Designing a minibinder against a DnaA N-terminal domain-containing protein

The target is a DnaA N-terminal domain-containing protein from Actinomycetota.

Target sequence: MDEAHEIDLAGLKTRWNDILDDLESTNRTAWMALFDGRLAAVDSHTVTLDFSDATKLAGGHGFERARRPQFAEALSQSIGRILGSPLRVIVTADD

Starting binder sequence: QRYYSRKESLERMAASVLRDLSAEVRKLARALIRRFARRGNGEAIDDLLSVAAEEGTVESLRRFGEENQ

Folding the sequences together gives this model.
Amino acid sequence: MDEAHEIDLAGLKTRWNDILDDLESTNRTAWMALFDGRLAAVDSHTVTLDFSDATKLAGGHGFERARRPQFAEALSQSIGRILGSPLRVIVTADD
Amino acid sequence: QRYYSRKESLERMAASVLRDLSAEVRKLARALIRRFARRGNGEAIDDLLSVAAEEGTVESLRRFGEENQ
């Protein structure tokens, strides 16, 4: 187990399916809102989840729902359970 | 990391949501999904699955169907 809380984007992508599986089991509604997001960046204690492609395909519902803070909080908790330390989740879209 | 088309995203959400519904509610949800899919109304399917995930009852889904004819 890595206690340094240092994870890069590649490492996070390796664990991402496990994190999403945890989110689906603990908070399905948050999973429905966030599973389409693209991992864009990891900084210190934050992760950026980009919905530019999802909003283009979903007609806007994906980003409107994904921006709700309770969903980001639920995902942060799932990250904490899987990685041993939570990351703050930032949701963005370039549209 | 995998990216999903809108259709694939809806299918994944449906599989998750329908899995935990009672047989009666699941049958109704599938009928509504089929109806909206024939109309090409993916937005209605997305909204239906959200309703079912939050309150998956015959009453809630029937009301949704009436409001989204």
């Amino acid at each position: 187990m890595d206690e340094a809380h240092e994870i890069d984007l590649a490492g996070l992508k390796t664990r991402w399916n496990d994190i999403l599986d945890d989110l689906e089991s603990t908070n399905r509604t948050a999973w429905m809102a966030l599973f389409d997001g693209r991992l864009a960046a990891v900084d210190s204690h934050t992760v950026t989840l980009d919905f530019s492609d999802a909003t283009k395909l979903a007609g806007g519902h994906g980003f409107e729902r994904a921006r709700r803070p309770q969903f980001a909080e639920a995902l942060s908790q799932s990250i904490g359970r899987i990685l041993g330390s939570p990351l703050r989740v930032i949701v963005t879209a370039d549209d | 990391q995998r990216y999903y088309s809108r259709k694939e995203s809806l299918e994944r959400m449906a599989a998750s949501v329908l899995r935990d519904l009672s047989a009666e509610v699941r049958k109704l949800a599938r009928a509504l999904i089929r109806r909206f899919a024939r109309r090409g109304n993916g937005e209605a399917i997305d909204d239906l699955l959200s309703v079912a995930a939050e309150e998956g009852t015959v009453e809630s889904l029937r009301r949704f169907g009436e409001e989204n004819q």

All structures and outcomes here are computed predictions, not measurements.

Round 1. In the binder's first helix, the edits are Ser9 to Met and Ser16 to Arg. Ser9 hydrogen bonds to target Asp36, while Ser16 hydrogen bonds to target Glu24 and Arg28 and rests against Trp31. The pair is predicted to render the binder far less potent at binding than the starting design, which remains the working design. No reliable bound arrangement emerges. Long side chains may not fit where the serines sit, though neither edit can be blamed individually.

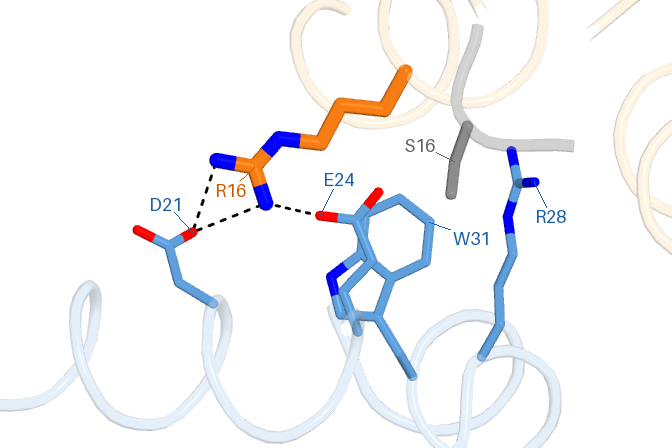
Ser16 to Arg, with the old side chain gray, the new one orange, and target Asp21, Glu24, Arg28 and Trp31 blue. In every panel, a dashed line is a polar contact in that particular model; the description keeps to bonds found in a majority of the models.

Round 2. The edit is Asp47 to Ser in the binder's third helix, where the aspartate hydrogen bonds to target His61. Against the working design, the prediction is far worse, and the edit is dropped. The binder's placement becomes uncertain. Serine is shorter and uncharged, so the carboxylate's reach or charge probably matters here.

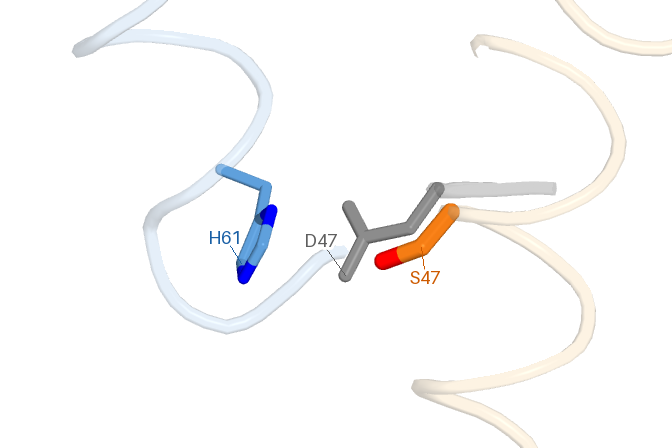
Asp47 to Ser beside target His61, with the variant laid onto the earlier design's pose.

Round 3. Leu21 to Lys changes a binder loop residue that has no consistent contact with the target. With lysine in place, the target is predicted to be engaged better, and this becomes the working design. Lys21 lies near the likewise positive target Arg28. Binder Ser16 exchanges its hydrogen bond to Arg28 for a backbone one, and binder Asp20 stops packing against that arginine. These contacts do not readily explain the gain.

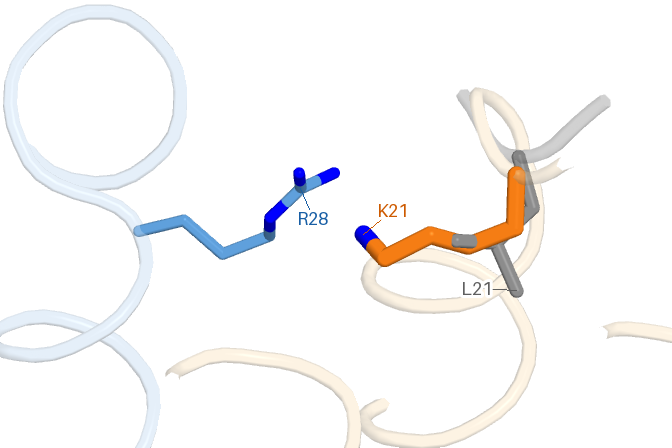
Leu21 to Lys, shown with target Arg28.

Round 4. Met13 to Phe alters a residue in the binder's first helix that lies against target Met32 and Phe35. The binder ends up with far worse predicted binding, so Met13 stays. No dependable complex is modelled. A flexible methionine can plausibly follow this hydrophobic surface in a way that a rigid ring cannot.

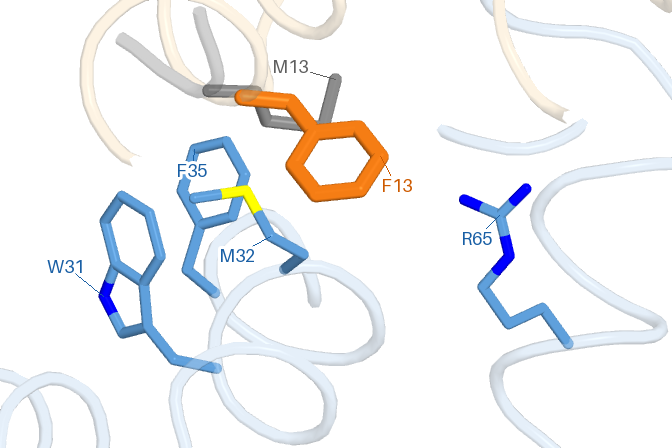
Met13 to Phe among target Trp31, Met32, Phe35 and Arg65.

Round 5. The binder edits are Gln1 to Ser, in the opening loop, and Arg6 to Lys, in the first helix. Gln1 touches target Trp16 and Arg38 and hydrogen bonds to the backbone of Gly37 and Leu39, while Arg6 grazes target Leu57 and Ala58. Should both be made, recognition is expected to deteriorate sharply, so neither is kept. Ser1 only brushes target Asp53, Lys6 leans on target Leu57, and binder Ser9 gains packing against target Asp36. Losing the glutamine's contacts may contribute, but the lysine's effect cannot be separated out.

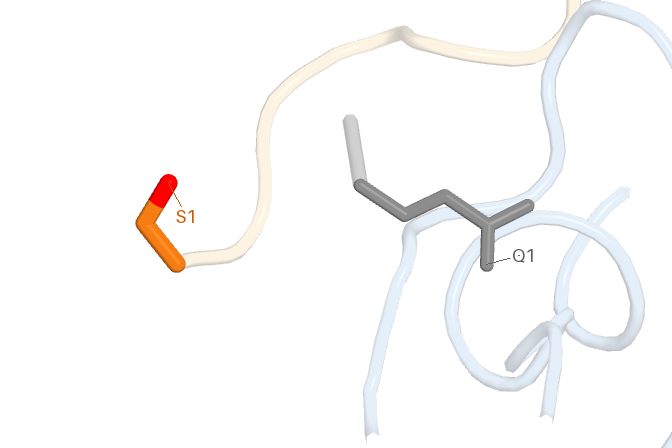
Gln1 to Ser, with the old binder laid onto the new pose and no target residue near enough to draw.

Round 6. Arg6 to Phe replaces the binder arginine that skims target Leu57 and Ala58. In the prediction, the binder appears to bind about as tightly as the working design, which is retained. Phe6 settles against target Ala58. The positive charge at this position therefore seems dispensable, and the ring offers no clear advantage.

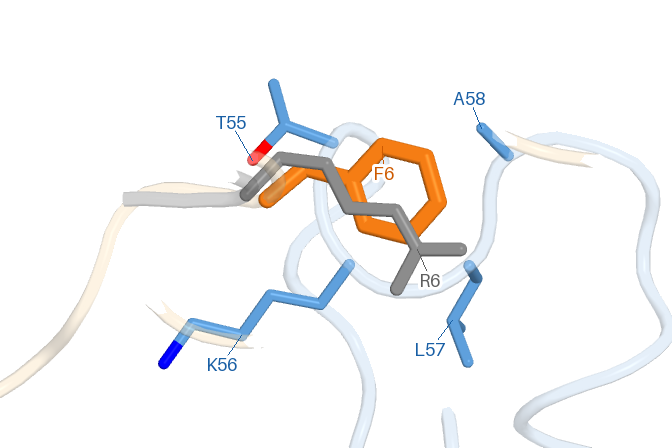
Arg6 to Phe alongside target Thr55, Lys56, Leu57 and Ala58.

Round 7. Tyr3 to Val, in the binder's opening loop, accompanies Glu43 to Asp, in its third helix. Tyr3 rests on target Arg38, and Glu43 on target His61. The pair is predicted to make the binder more potent at binding, and both edits enter the working design. Val3 makes only glancing contact with target Asp53, Asp43 both touches and hydrogen bonds to His61, and binder Tyr4 gains contact with target Asp36. The shorter acid may present its carboxylate better to the histidine, but either edit could be responsible.

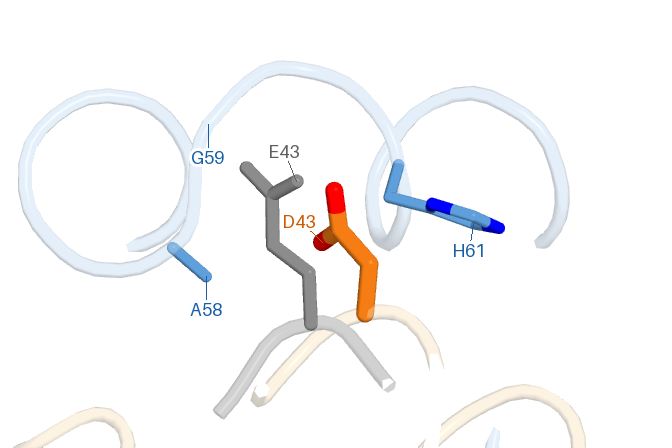
Glu43 to Asp near target Ala58, Gly59 and His61.

Round 8. Tyr4 to Leu changes a binder loop residue that lies across target Phe35 and Asp36. Compared with the working design, the computed result is worse, and Tyr4 stays. Leu4 keeps the Phe35 contact but loses Asp36, while binder Val17 gains a backbone hydrogen bond to target Arg28. The broad aromatic ring probably covers this target loop better than leucine does.

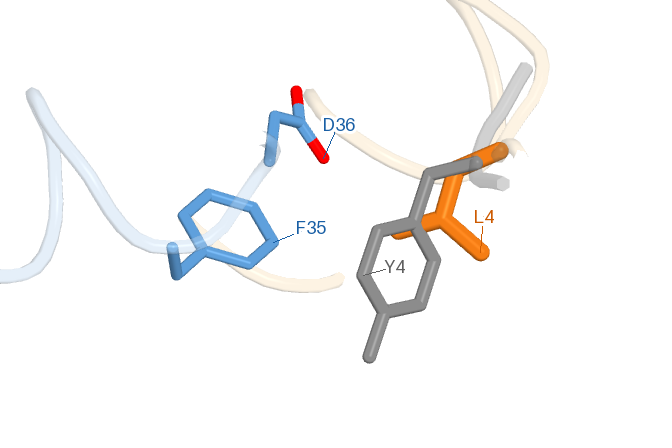
Tyr4 to Leu with target Phe35 and Asp36.

Round 9. The binder's third helix receives Asp43 to Glu and Ser50 to Arg. Asp43 touches and hydrogen bonds to target His61, and Ser50 hydrogen bonds to target Arg65. With both in place, the target is predicted to be engaged about as well as before, and the working design stands. Glu43 now contacts target Ala58, and Arg50 lies against Arg65 despite their shared charge. Added packing may offset repulsion and lost hydrogen bonds, though the separate effects are unknown.

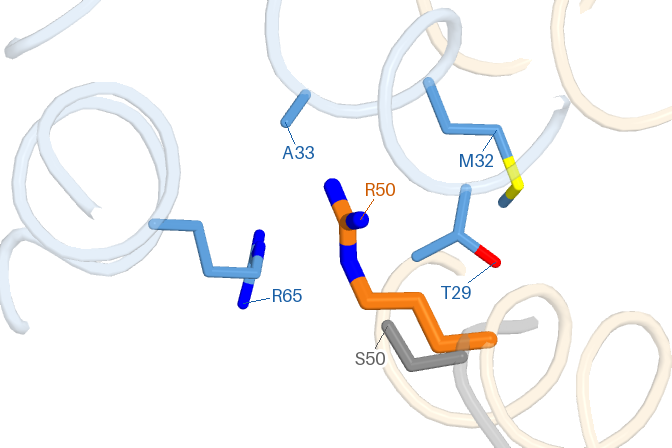
Ser50 to Arg among target Thr29, Met32, Ala33 and Arg65.

Round 10. Gln1 to His and Tyr4 to Arg both fall in the binder's opening loop. Gln1 contacts target Trp16, Arg38 and Leu39 and bonds to the backbone of Gly37 and Leu39, while Tyr4 covers target Phe35 and Asp36. As for this pair, predicted binding ends up far worse, and it is discarded. The binder shifts, leaving His1 brushing target Lys13 and Thr14. Arg4 forms a salt bridge with target Asp21 and meets Asn17 through packing and a backbone hydrogen bond. Binder Arg6, Ser9 and Arg12 lose their respective contacts with target Ala58, Asp36 and Phe35, suggesting that the original loop helps position the first helix.

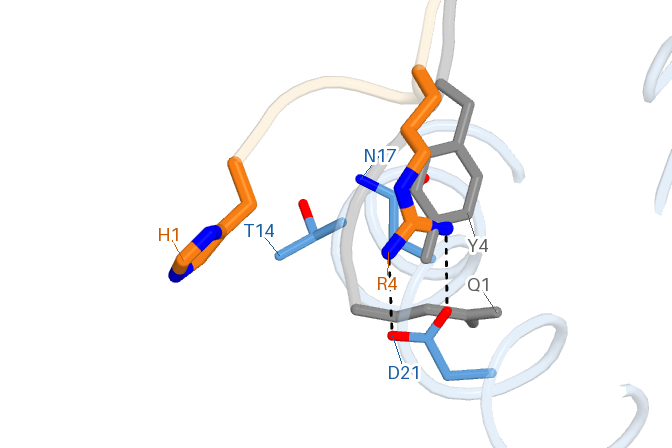
Gln1 to His and Tyr4 to Arg with target Thr14, Asn17 and Asp21, the old binder laid onto the new pose.

Round 11. Ser16 to Arg is paired with Asp47 to Glu, in the binder's first and third helices. Ser16 hydrogen bonds to target Glu24 and rests on Trp31, while Asp47 now only grazes target His61. Should these edits be made, predicted recognition deteriorates greatly, so both are dropped. No trustworthy contacts can be assigned. Arg16 is shared with round 1, which suggests crowding near Trp31, although neither round isolates it.

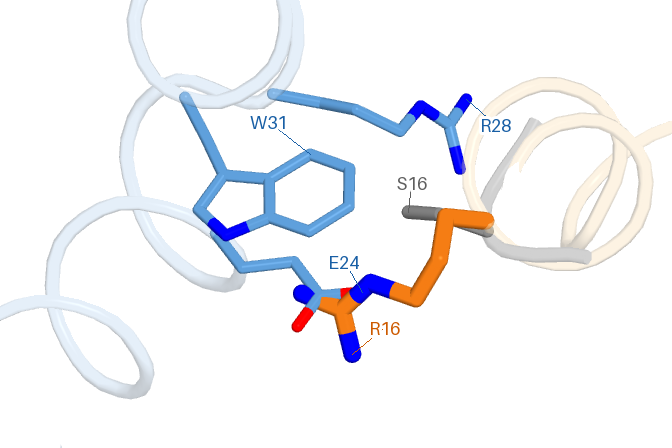
Ser16 to Arg with target Glu24, Arg28 and Trp31, the variant laid onto the earlier design's pose.

Round 12. The binder edits are Gln1 to Tyr and Arg6 to Lys. Gln1 holds the target backbone at Gly37 and Leu39 and touches Trp16, Arg38 and Leu39, while Arg6 now rests on target Ala58. The modelled binder appears to bind far less tightly, and neither edit is kept. Its position on the target is unresolved. Tyrosine may be unable to reproduce the amide's hydrogen bonds, but Lys6, also present in round 5, is a suspect too.

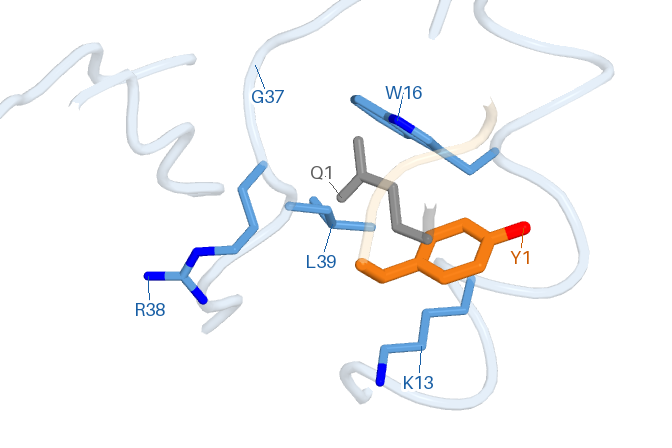
Gln1 to Tyr with target Lys13, Trp16, Gly37, Arg38 and Leu39.

Round 13. Ser16 to Glu comes with Glu54 to Arg. Binder Ser16 contacts target Glu24 and Trp31, whereas Glu54, in the binder's third helix, has no lasting target partner. The pair is expected to render the binder far less potent at binding and is set aside. No convincing complex emerges. Glu16 would bring extra bulk and a negative charge near Glu24, a plausible penalty, although the charge reversal at position 54 could also matter.

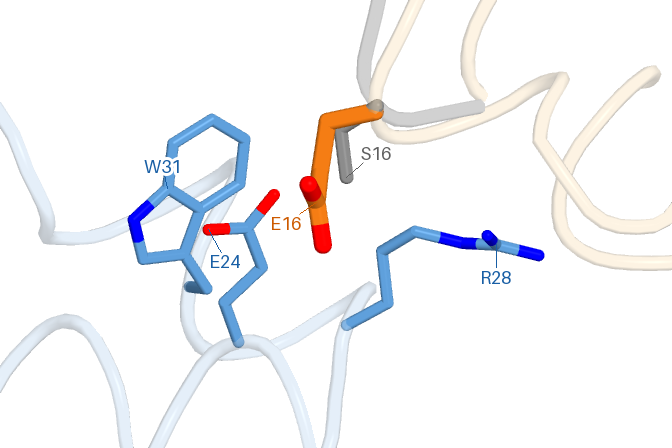
Ser16 to Glu with target Glu24, Arg28 and Trp31, the variant laid onto the earlier design's pose.

Round 14. Lys21 to Tyr changes the binder loop residue near target Arg28, and Asp47 to Thr changes the third-helix residue that brushes target His61. Set against the working design, the prediction is far worse, and both are dropped. The binder cannot be placed reliably. Given round 2, losing Asp47 may be sufficient explanation, leaving the tyrosine's effect unknown.

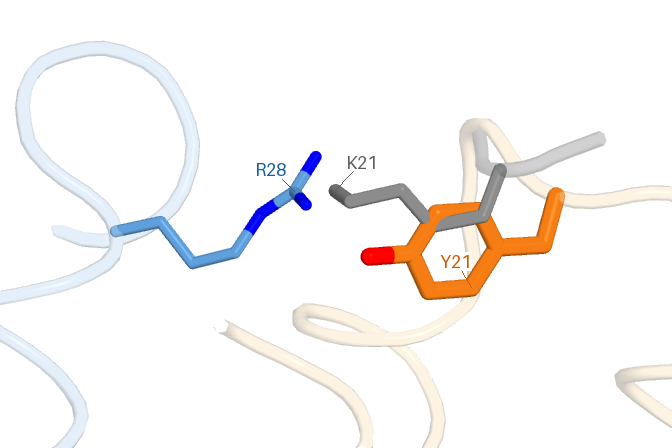
Lys21 to Tyr beside target Arg28.

Round 15. Leu49 to Ala shortens a residue in the binder's third helix that only lightly contacts target Met32. With alanine in place, the target is predicted to be engaged far worse, so Leu49 stays. No clear binding arrangement is found. So slight a contact hardly explains the loss, and the leucine may instead support the packing of the binder's own helices.

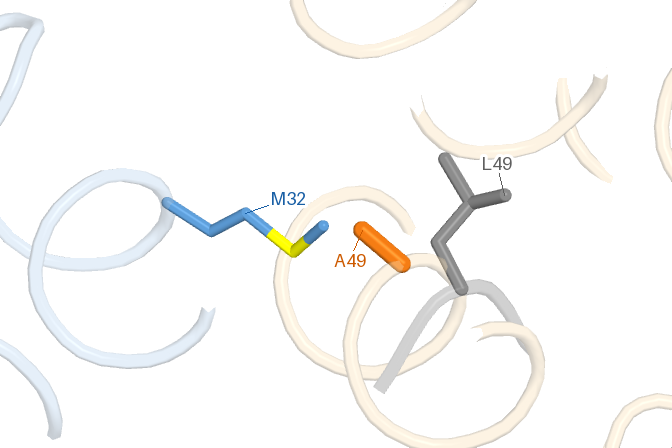
Leu49 to Ala near target Met32.

Round 16. Val17 to Met lengthens a residue in the binder's first helix that sits against target Met32. The binder ends up binding far worse in the prediction, and valine is retained. The new contacts cannot be read with confidence. Both side chains are hydrophobic, so shape is the likelier issue, with room here for a compact residue but perhaps not a long one.

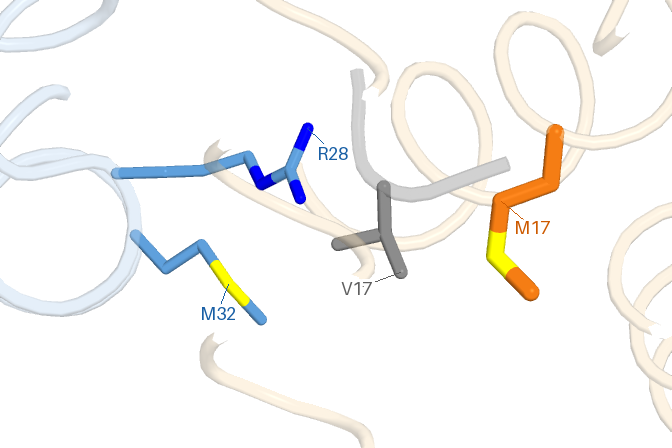
Val17 to Met with target Arg28 and Met32, the variant laid onto the earlier design's pose.

Round 17. Gln1 to Ser is now made alone, replacing the binder residue that touches target Trp16, Arg38 and Leu39 and bonds to the backbone of Gly37 and Leu39. Should it be made, recognition is expected to continue about unaltered, and the working design keeps Gln1. Ser1 retains packing and a backbone bond with Leu39, and binder Asp47 gains a salt bridge with target Arg65. A small polar residue apparently suffices, so the loss in round 5 may reflect Lys6, the combination, or the earlier sequence background.

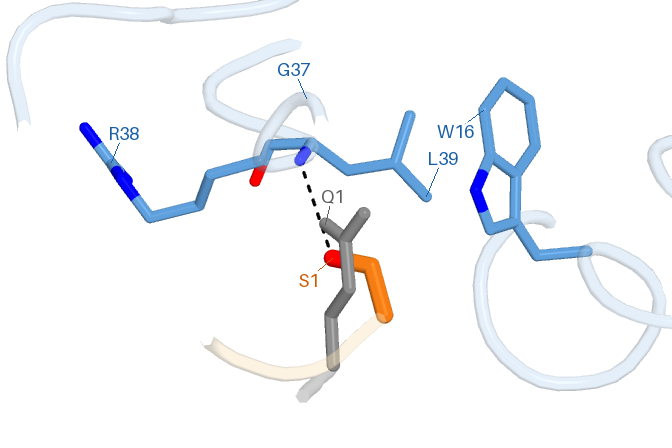
Gln1 to Ser with target Trp16, Gly37, Arg38 and Leu39.

Round 18. Ser50 to Phe replaces the serine in the binder's third helix that hydrogen bonds to target Arg65. With this edit, the modelled binder appears to bind more tightly, and it becomes the working design. Phe50 nestles against target Thr29, Met32, Ala33 and Arg65, and binder Asp47 gains a salt bridge with Arg65. Covering this largely nonpolar patch probably repays the lost hydrogen bond.

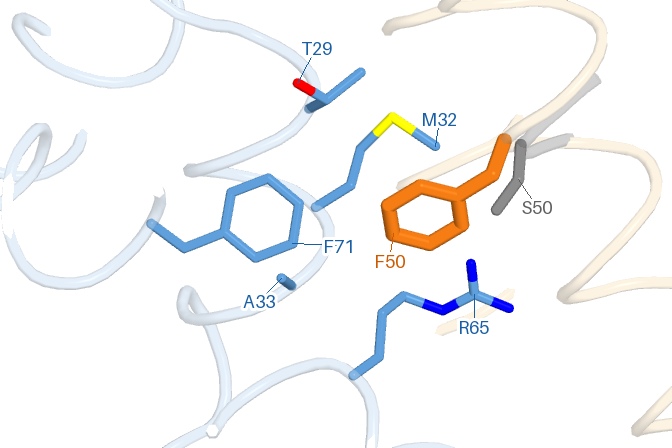
Ser50 to Phe among target Thr29, Met32, Ala33, Arg65 and Phe71.

The best design overall carries Tyr3 to Val, Leu21 to Lys, Glu43 to Asp and Ser50 to Phe. It is predicted to be far better than the start, and its interface is modelled with confidence.

Final binder sequence: QRVYSRKESLERMAASVLRDKSAEVRKLARALIRRFARRGNGDAIDDLLFVAAEEGTVESLRRFGEENQ

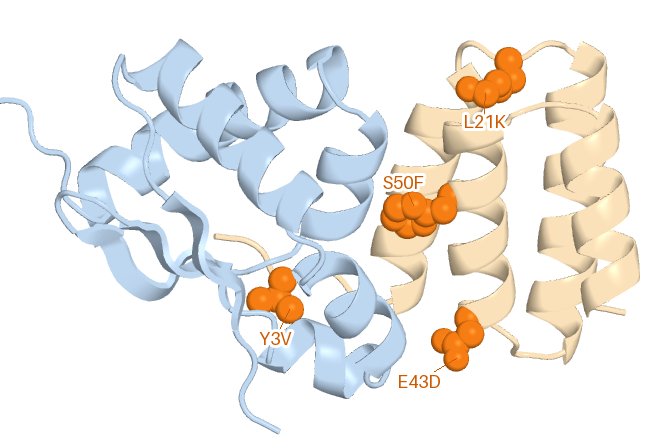
The whole final complex, with the target pale blue, the binder pale orange, and side chains that differ from the start as orange spheres.

The predictions favor a closely fitted hydrophobic center over target Met32 and Phe35. On the binder, this means aromatic Tyr4, flexible Met13, compact Val17 and the ring of Phe50, with Ala53 alongside and Leu49 probably giving structural support.

Around that center, they favor acidic binder residues at positions 43, 46 and 47, facing target His61 and Arg65, with the clearest evidence for Asp47. Small polar side chains at binder positions 9 and 16 hydrogen bond to target Asp36 and Glu24, and either glutamine or serine at position 1 can reach the target backbone at Leu39. Binder Arg19 and Asp20 form salt bridges with target Glu24 and Arg28, though no edit tests them. Lysine is preferred to leucine at binder position 21, for unclear reasons.

The predictions disfavor leucine at binder position 4, phenylalanine at 13, methionine at 17, serine at 47 and alanine at 49. Long charged residues at 16 and lysine at 6 also warrant caution, although they appear only in paired edits.